The binder covered a mostly helical surface of a four helix bundle protein from Gemmatimonas sp., where a strip of nonpolar side chains ran between aspartates and arginines. The binder itself was a 66-residue minibinder with two helices.

Target sequence: MRPWRAHIGGVDNYSIQDPERLLVYCRALDYAVDVRAALRVEGVRAYRDVQSQLARSSASIHASIAEGCRSGTRPQLARYLQIAVASASESQSHLSFAKRLGVIAPNVHDTLAAETIAIRRMLIALPRSVRAQHEASTRRPTK

Starting binder sequence: MTREELEEILEELRRAIRKVVKLYREVRREKKASGGGDPELQEELDTLEDIYGILSEPIKEVADEL

In silico complex, binder last:
């Protein structure tokens, strides 16, 4: 039996009352799985540092979302979502380098890159909504 | 949440689970073929089991809501 529930606190931090956060989290996990599947393609025994960096950045996306969701405060959630955005951008850079080196095929790169772009757009939209809601609830507009 | 939003989330989760299971079976097969002692393959299996566990909890929650 794996202790994963103790580390993440189950799914109550990703409540179905927050569908956008759950969706982007699911997409980031799906991306991390797709990266691992792509890296198992034969002929990829060279450039292990590039492969490791791609796998690590893909894992960092969903891990950062999970940390933000566990934080319990809107400012910390926004901070962790910014970290997730940076990880998605880093993963895009690693995908491009992996394609140039022949570690992944061009069509595999295009599919994975499209996934990172969609995830990144969703992540950028969430911090703006969270910040706007927080400001409205905690202080009055000066105008 | 609307029923349509719940069904979309459930579909995404189930698709991700199918990918994890498929990849897990492939890695397990490779580990067995290599003699069962490769620590990199074992680490990959452990990672896929963790991802499976993370995905399976919201699948149950979303499906129960429908």
């Amino acid at each position: 039996m794996r202790p994963w529930r103790a580390h993440i606190g189950g799914v109550d931090n990703y409540s179905i009352q927050d569908p956008e956060r759950l969706l982007v989290y699911c997409r980031a996990l799906d991306y991390a799985v797709d990266v691992r599947a792509a890296l198992r393609v034969e002929g990829v025994r060279a450039y292990r540092d590039v492969q490791s960096q791609l796998a690590r950045s893909s894992a960092s996306i969903h891990a950062s979302i999970a940390e933000g969701c566990r934080s319990g405060t809107r400012p910390q959630l926004a901070r962790y979502l910014q970290i997730a955005v940076a990880s998605a951008s880093e993963s895009q850079s690693h995908l491009s380098f992996a394609k140039r080196l022949g570690v992944i095929a061009p069509n595999v790169h295009d599919t994975l890159a499209a996934e990172t772009i969609a995830i990144r757009r969703m992540l950028i939209a969430l911090p703006r909504s969270v910040r706007a809601q927080h400001e409205a609830s905690t202080r009055r507009p000066t105008k | 949440m609307t029923r349509e939003e719940l069904e979309e989330i459930l579909e995404e989760l189930r698709r991700a689970i199918r990918k994890v299971v498929k990849l897990y079976r492939e890695v397990r097969r490779e580990k067995k073929a290599s003699g069962g002692g490769d620590p990199e393959l074992q680490e990959e299996l452990d990672t896929l089991e963790d991802i499976y566990g993370i995905l399976s909890e919201p699948i149950k929650e979303v499906a129960d809501e429908l």

At the outset, binder I9, L13, V20, I51 and L55 lay along the strip formed by target L22, L23, C26, L29 and V33. Around it, binder K19 paired with target D30 and D34, and binder glutamates paired with target R40 and R48. All structures and effects described here were predicted by a structural model and remain unverified by experiment. Each mutant was made by editing the running best, the most favorable binder up to that point.

## Mutant 1: E57R

Binder E57, on the second helix, only grazed target V11. If E57R was introduced, the prediction was that binding would weaken. The mutant could not be placed on the target with confidence, so no contacts were available to explain the cost of reversing this charge. The starting design remained the running best.

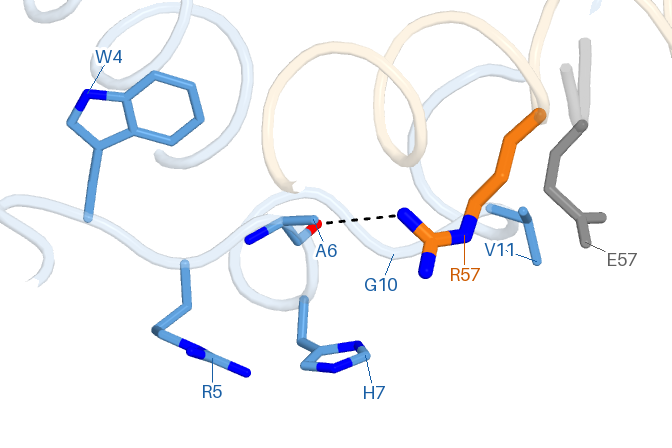
E57R is shown with the old side chain in gray, the new one in orange, and target residues, including H7, G10 and V11, in blue. Only one of the repeated predictions is pictured each time, with dashes for its possible hydrogen bonds; the description keeps to bonds found in a majority of the models.

## Mutant 2: E12V

On the first helix, binder E12 made glancing contact with target L23 and R27. The E12V substitution greatly enhanced predicted affinity. The valine settled against target C26 and R27. Binder E8 also gained contact with target L23, and binder K19 with target V33, while binder I9 left target P19. A compact nonpolar side chain probably suited the cysteine and the arginine's hydrocarbon stem better than a carboxylate did. E12V was carried forward.

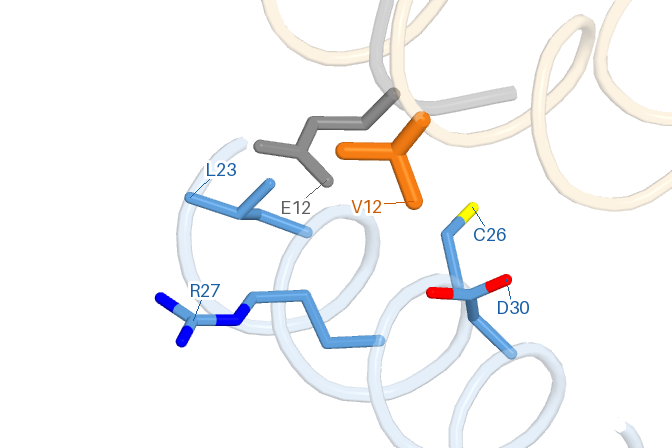
E12V is shown with target L23, C26, R27 and D30.

## Mutant 3: M1G/V20Y/I54V

Binder M1 rested on target I16 and P19, binder V20 on target V33, and binder I54 on target I8, Y25 and L29. The bottom line on M1G/V20Y/I54V was much poorer predicted binding, with no reliable placement of the binder. A tyrosine may have been too large for the space beside target V33, while the other edits removed nonpolar surface, but these effects could not be separated. None was kept.

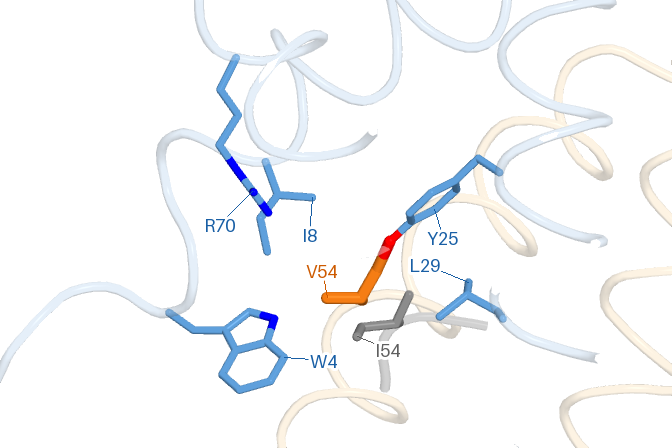
I54V is shown with target W4, I8, Y25, L29 and R70.

## Mutant 4: E61I

Binder E61, late in the second helix, leaned against target I16. Introducing E61I increased the binder's computed affinity. The isoleucine touched the same residue, so the gain likely came from a better chemical match, with hydrocarbon replacing a charged group beside a nonpolar partner. E61I joined the running best.

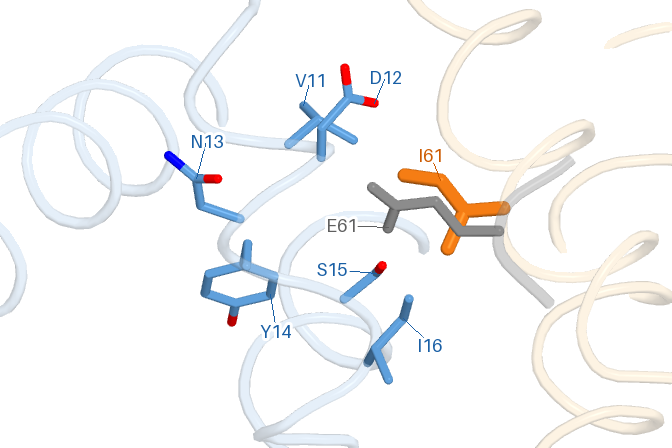
E61I is shown with target V11 through I16.

## Mutant 5: A16T

Binder A16, midway along the first helix, touched target D30. Following A16T, modelled affinity rose sharply relative to the running best. The threonine formed a hydrogen bond to target D30 and packed against both that residue and target V33. Binder E44 also switched its salt bridge from target R40 to R36. Threonine seemed well suited to this boundary, offering a hydroxyl to the aspartate and a methyl group to the nonpolar strip. The edit was retained.

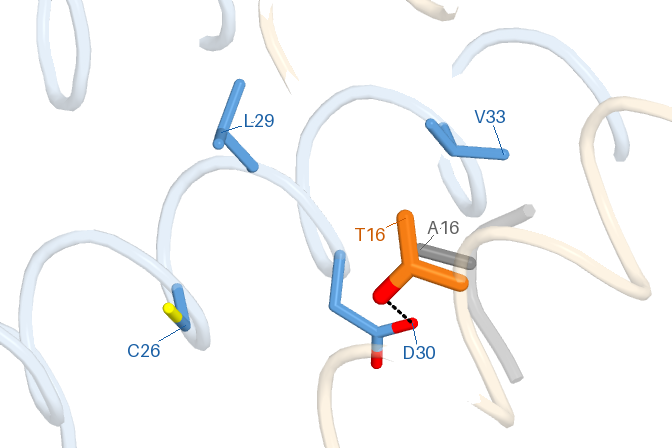
A16T is shown with target C26, L29, D30 and V33.

## Mutant 6: T47I

Binder T47, on the second helix, lay against target R36. Predicted binding strength for T47I seemed level with the running best. Isoleucine kept the same contact, suggesting that either branched side chain could support the arginine and that the hydroxyl mattered little. The edit was not kept.

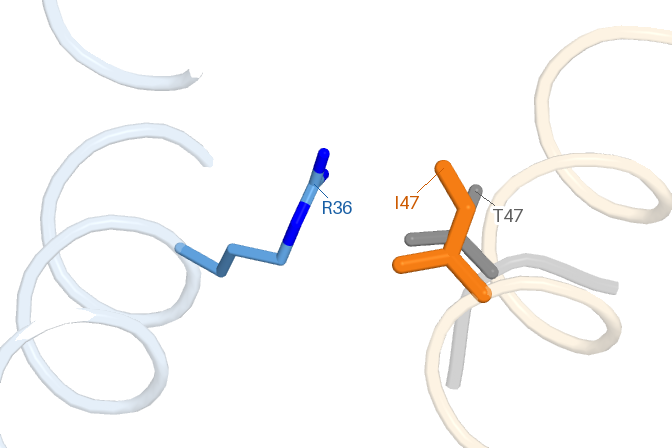
T47I is shown with target R36.

## Mutant 7: L13F

Binder L13, on the first helix, sat against target C26. With L13F in the binder, binding was expected to weaken greatly. The phenylalanine touched target L22 as well as C26, but binder P58 lost its contact with that cysteine. In this arrangement of the complex, the larger ring may have disturbed packing shared by the two binder helices. Leucine stayed.

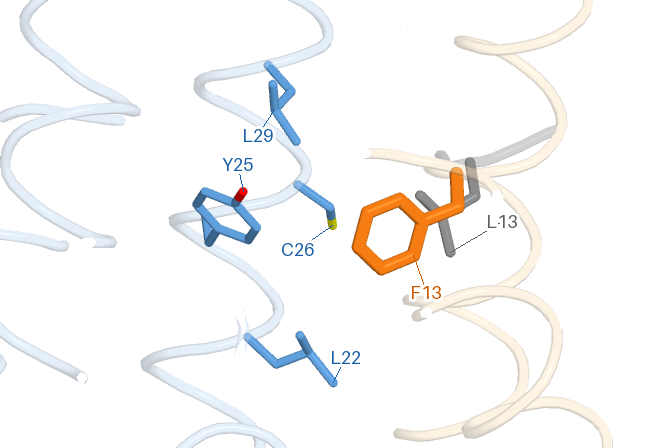
L13F is shown with target L22, Y25, C26 and L29.

## Mutant 8: P58M

Binder P58, within the second helix, contacted target Y25 and C26. The P58M substitution was roughly neutral for predicted affinity. Methionine held only target Y25, and binder I54 lost contact with target L29. Replacing a proline often favors a helix, but the lost packing may have offset any such benefit. The running best was unchanged.

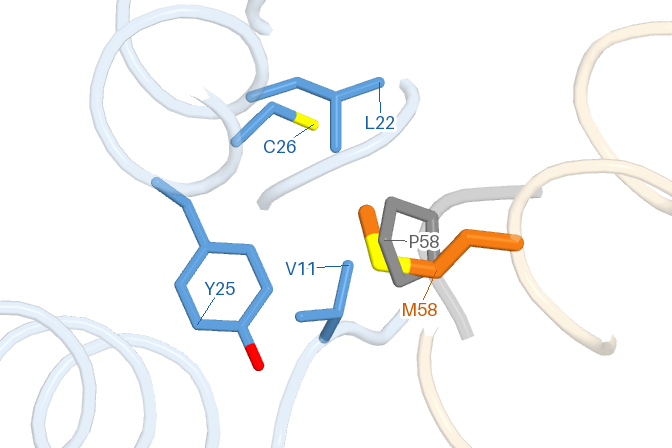
P58M is shown with target V11, L22, Y25 and C26.

## Mutant 9: I51Y/E57G/V62Y

On the second helix, binder I51 touched target V33, binder E57 had no consistent partner, and binder V62 brushed target L22. The net result of I51Y/E57G/V62Y was improved predicted binding.

Binder Y51 spread across target L29, A32, V33 and H62 and formed a hydrogen bond to the histidine. Binder Y62 lay against target E20 and R21, while binder G57 made no lasting contact. The binder also shifted on the target. Its M1 and I9 reached target R21 and its P58 reached target E20, while its M1 and E5 left target P19 and its I9 left target L22. The broader reach of the aromatic rings offered a plausible explanation, although no single edit could be credited. All three were carried forward.

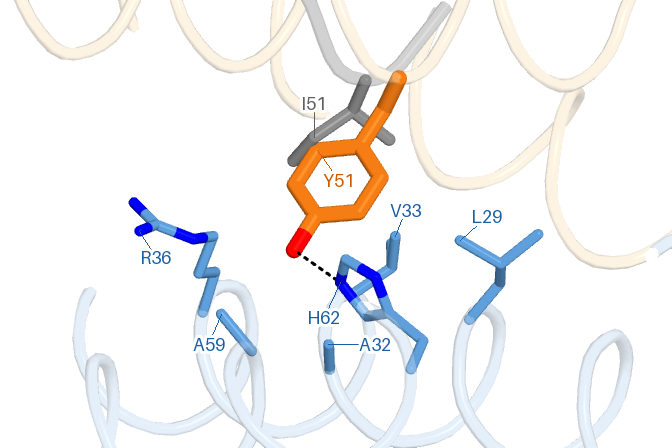
I51Y is shown with target L29, A32, V33, R36, A59 and H62.

## Mutant 10: E8V

Binder E8, early in the first helix, rested on target L23. Introducing E8V left computed affinity essentially unchanged. Valine touched the same leucine and nothing more, perhaps because this position was too peripheral to bury much nonpolar surface. The edit was set aside.

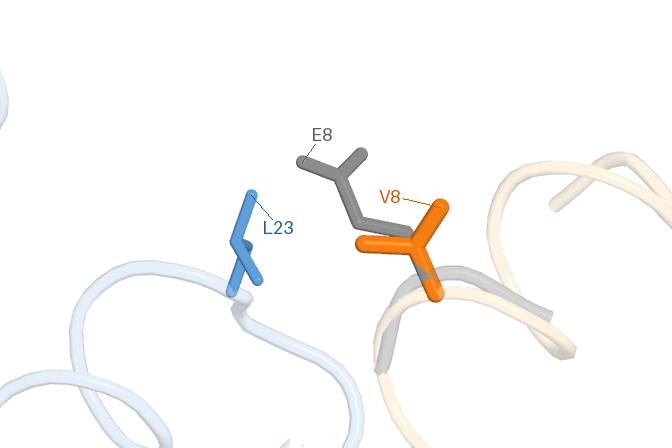
E8V is shown with target L23.

## Mutant 11: L13F

In the shifted complex, binder L13 still contacted target C26. Following L13F, predicted affinity was maintained at about the level of the running best. The ring touched target E20 and C26, binder I9 gained contact with target C26, and binder Y62 formed a hydrogen bond to the backbone of target E20. The contrast with mutant 7 suggested that the altered interface could accommodate a ring that the earlier one could not. Leucine was nevertheless retained.

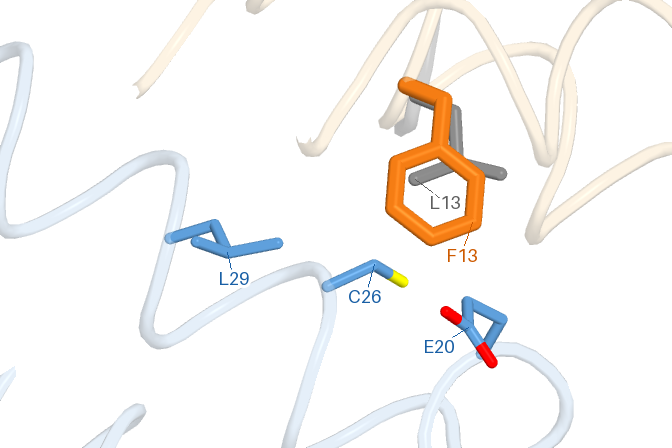
L13F is shown with target E20, C26 and L29.

## Mutant 12: Y62W

Binder Y62 lay against target E20 and R21. Modelled binding strength for Y62W appeared similar to that of the running best. Tryptophan kept both partners and found no others, so its larger ring apparently added little useful surface. Tyrosine stayed.

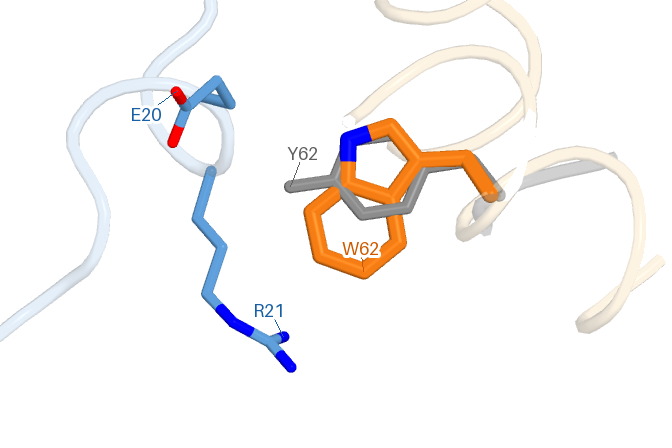
Y62W is shown with target E20 and R21.

## Mutant 13: L13M/E26D/E44R

Binder L13 touched target C26, while binder E26 and E44 formed salt bridges with target R40 and R36, respectively. If L13M/E26D/E44R was introduced, binding was predicted to weaken severely, and no dependable arrangement of the complex emerged. E44R may have set one positive charge against another, and the shorter aspartate may have struggled to reach target R40. The methionine could also have contributed. All three edits were discarded.

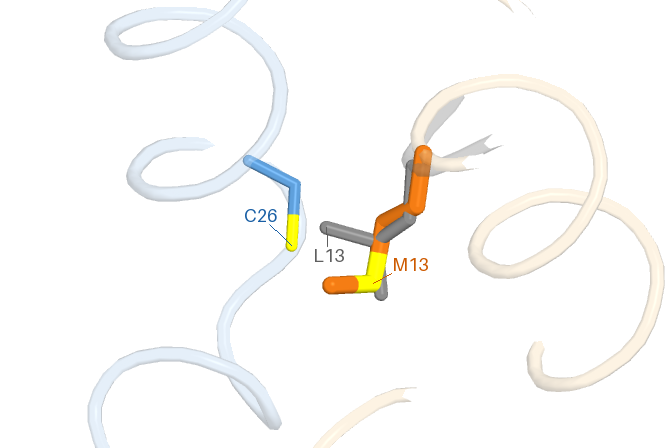
L13M is shown with target C26, with the mutant laid onto the earlier design's pose.

## Mutant 14: I54V

Binder I54 contacted target L29. The I54V substitution had little effect on predicted affinity. Valine preserved the contact, so the extra carbon of isoleucine seemed dispensable here. This hinted that the other edits had caused the loss in mutant 3, although the interface had since shifted. The edit was not adopted.

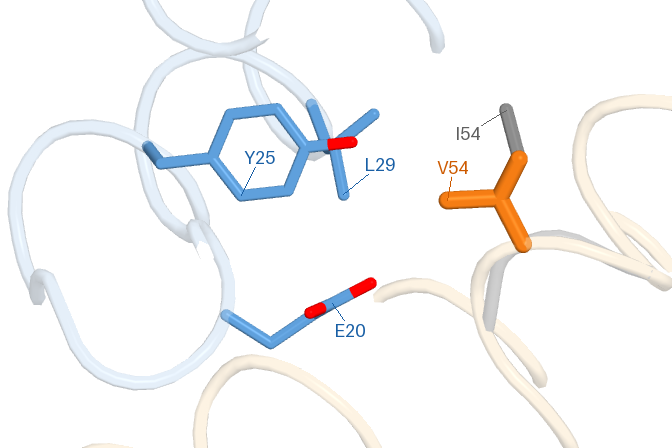
I54V is shown with target E20, Y25 and L29.

## Mutant 15: Y62I

The ring of binder Y62 covered parts of target E20 and R21. On balance, Y62I left predicted binding about where it had been. Isoleucine merely skimmed target E20, which suggested that the aromatic contacts at this position contributed little. The running best kept its tyrosine.

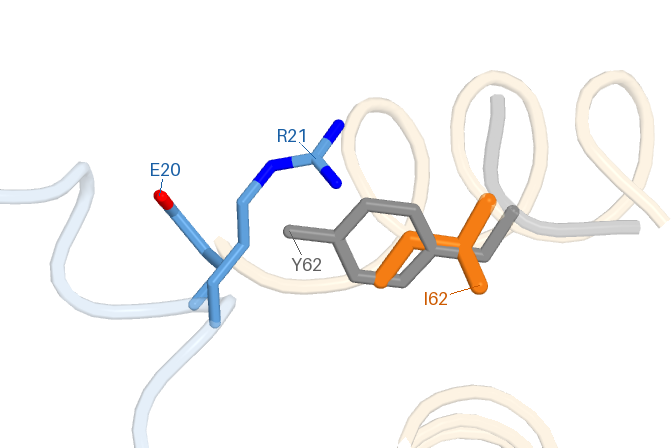
Y62I is shown with target E20 and R21.

## Mutant 16: Y51W

Binder Y51 contacted target L29, A32, V33 and H62, with a hydrogen bond to the last. Introducing Y51W left expected affinity much the same. Tryptophan lost the hydrogen bond but kept the packing and added target R36. Binder T16 and L55 replaced binder I54 against target L29, and binder E44 moved its salt bridge from target R36 to R40. Either the extra packing compensated for the hydrogen bond, or that bond may have been worth little. The edit was not kept.

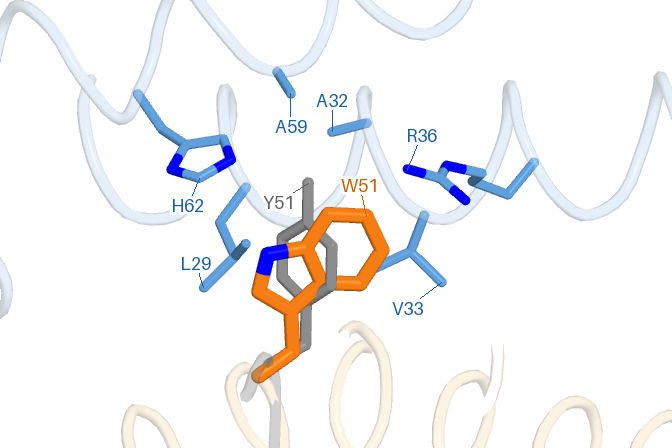
Y51W is shown with target L29, A32, V33, R36, A59 and H62.

## Mutant 17: E30Y

Binder E30, near the end of the first helix, formed a salt bridge with target R40. After E30Y, computed affinity stayed close to that of the running best. The tyrosine found no stable partner. Binder E26 and V27 also lost their contacts with target R40, while binder L23 gained packing against target R36 and R40. These salt bridges were probably exposed to water and readily traded for other contacts. Glutamate was retained.

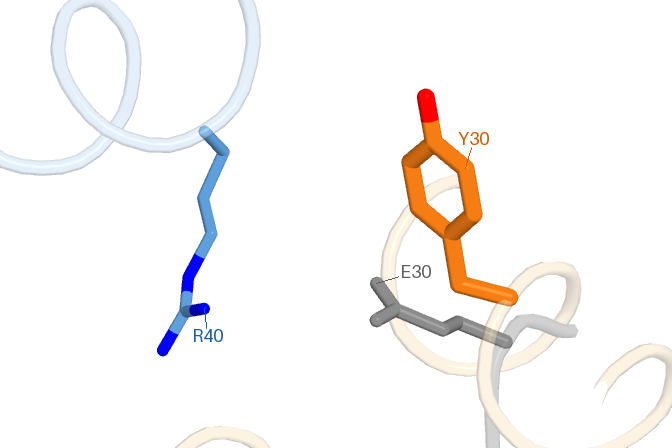
E30Y is shown with target R40.

## Mutant 18: I9R

Binder I9 rested against target R21 and L23. Predicted binding strength for I9R seemed on a par with the running best. Arginine kept both contacts, reached target C26 and formed a hydrogen bond to the backbone of target R21, while binder Y62 lost contact with target R21. The long stem likely stood in for isoleucine, with gains and losses roughly cancelling. The edit was not carried forward.

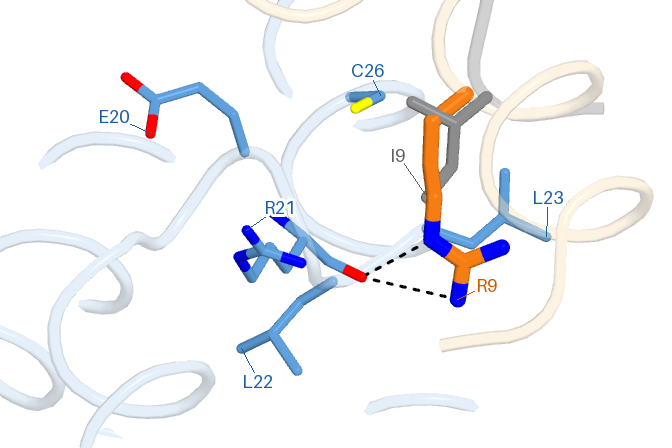
I9R is shown with target E20, R21, L22, L23 and C26.

## The final design and the target's preferences

The overall best was mutant 9, which carried E12V/A16T/I51Y/E57G/E61I/V62Y and was predicted to bind far better than the starting design.

Final binder sequence: MTREELEEILEVLRRTIRKVVKLYREVRREKKASGGGDPELQEELDTLEDYYGILSGPIKIYADEL

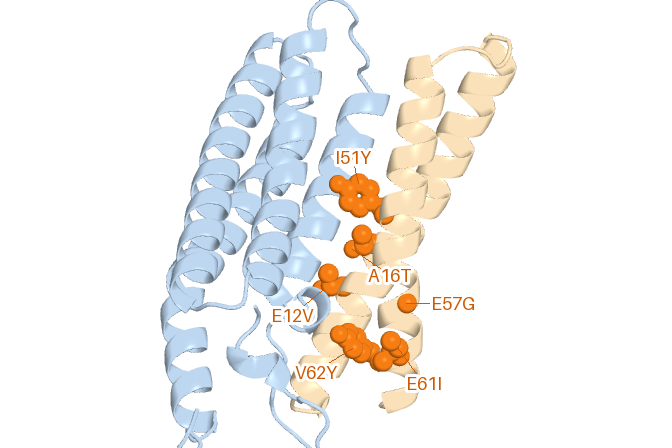
The whole final complex is shown with the target in pale blue, the binder in pale orange and the side chains that differ from the start as orange spheres.

The predictions most clearly favored small, branched side chains on the binder's first helix: valine at 12 against target C26 and R27, and threonine at 16 between target D30 and V33. Binder L13 and V20 continued this packing, and binder K19 paired with target D30 and D34. On the second helix, either tyrosine or tryptophan at 51 spanned target L29, A32, V33 and H62, although the benefit of a ring there was never isolated. Isoleucine was favored over glutamate at binder position 61 when it faced target I16, a contact absent from the final complex.

Binder positions 8, 9, 30, 47, 54, 58 and 62 tolerated the single edits tried, and additional contacts alone did not ensure a predicted gain. The predictions argued against arginine at binder position 57, and against phenylalanine at 13 before the binder shifted. Less certainly, because the edits came in groups, they favored keeping binder position 20 small beside target V33 and keeping glutamates at binder positions 26 and 44 opposite target R40 and R36.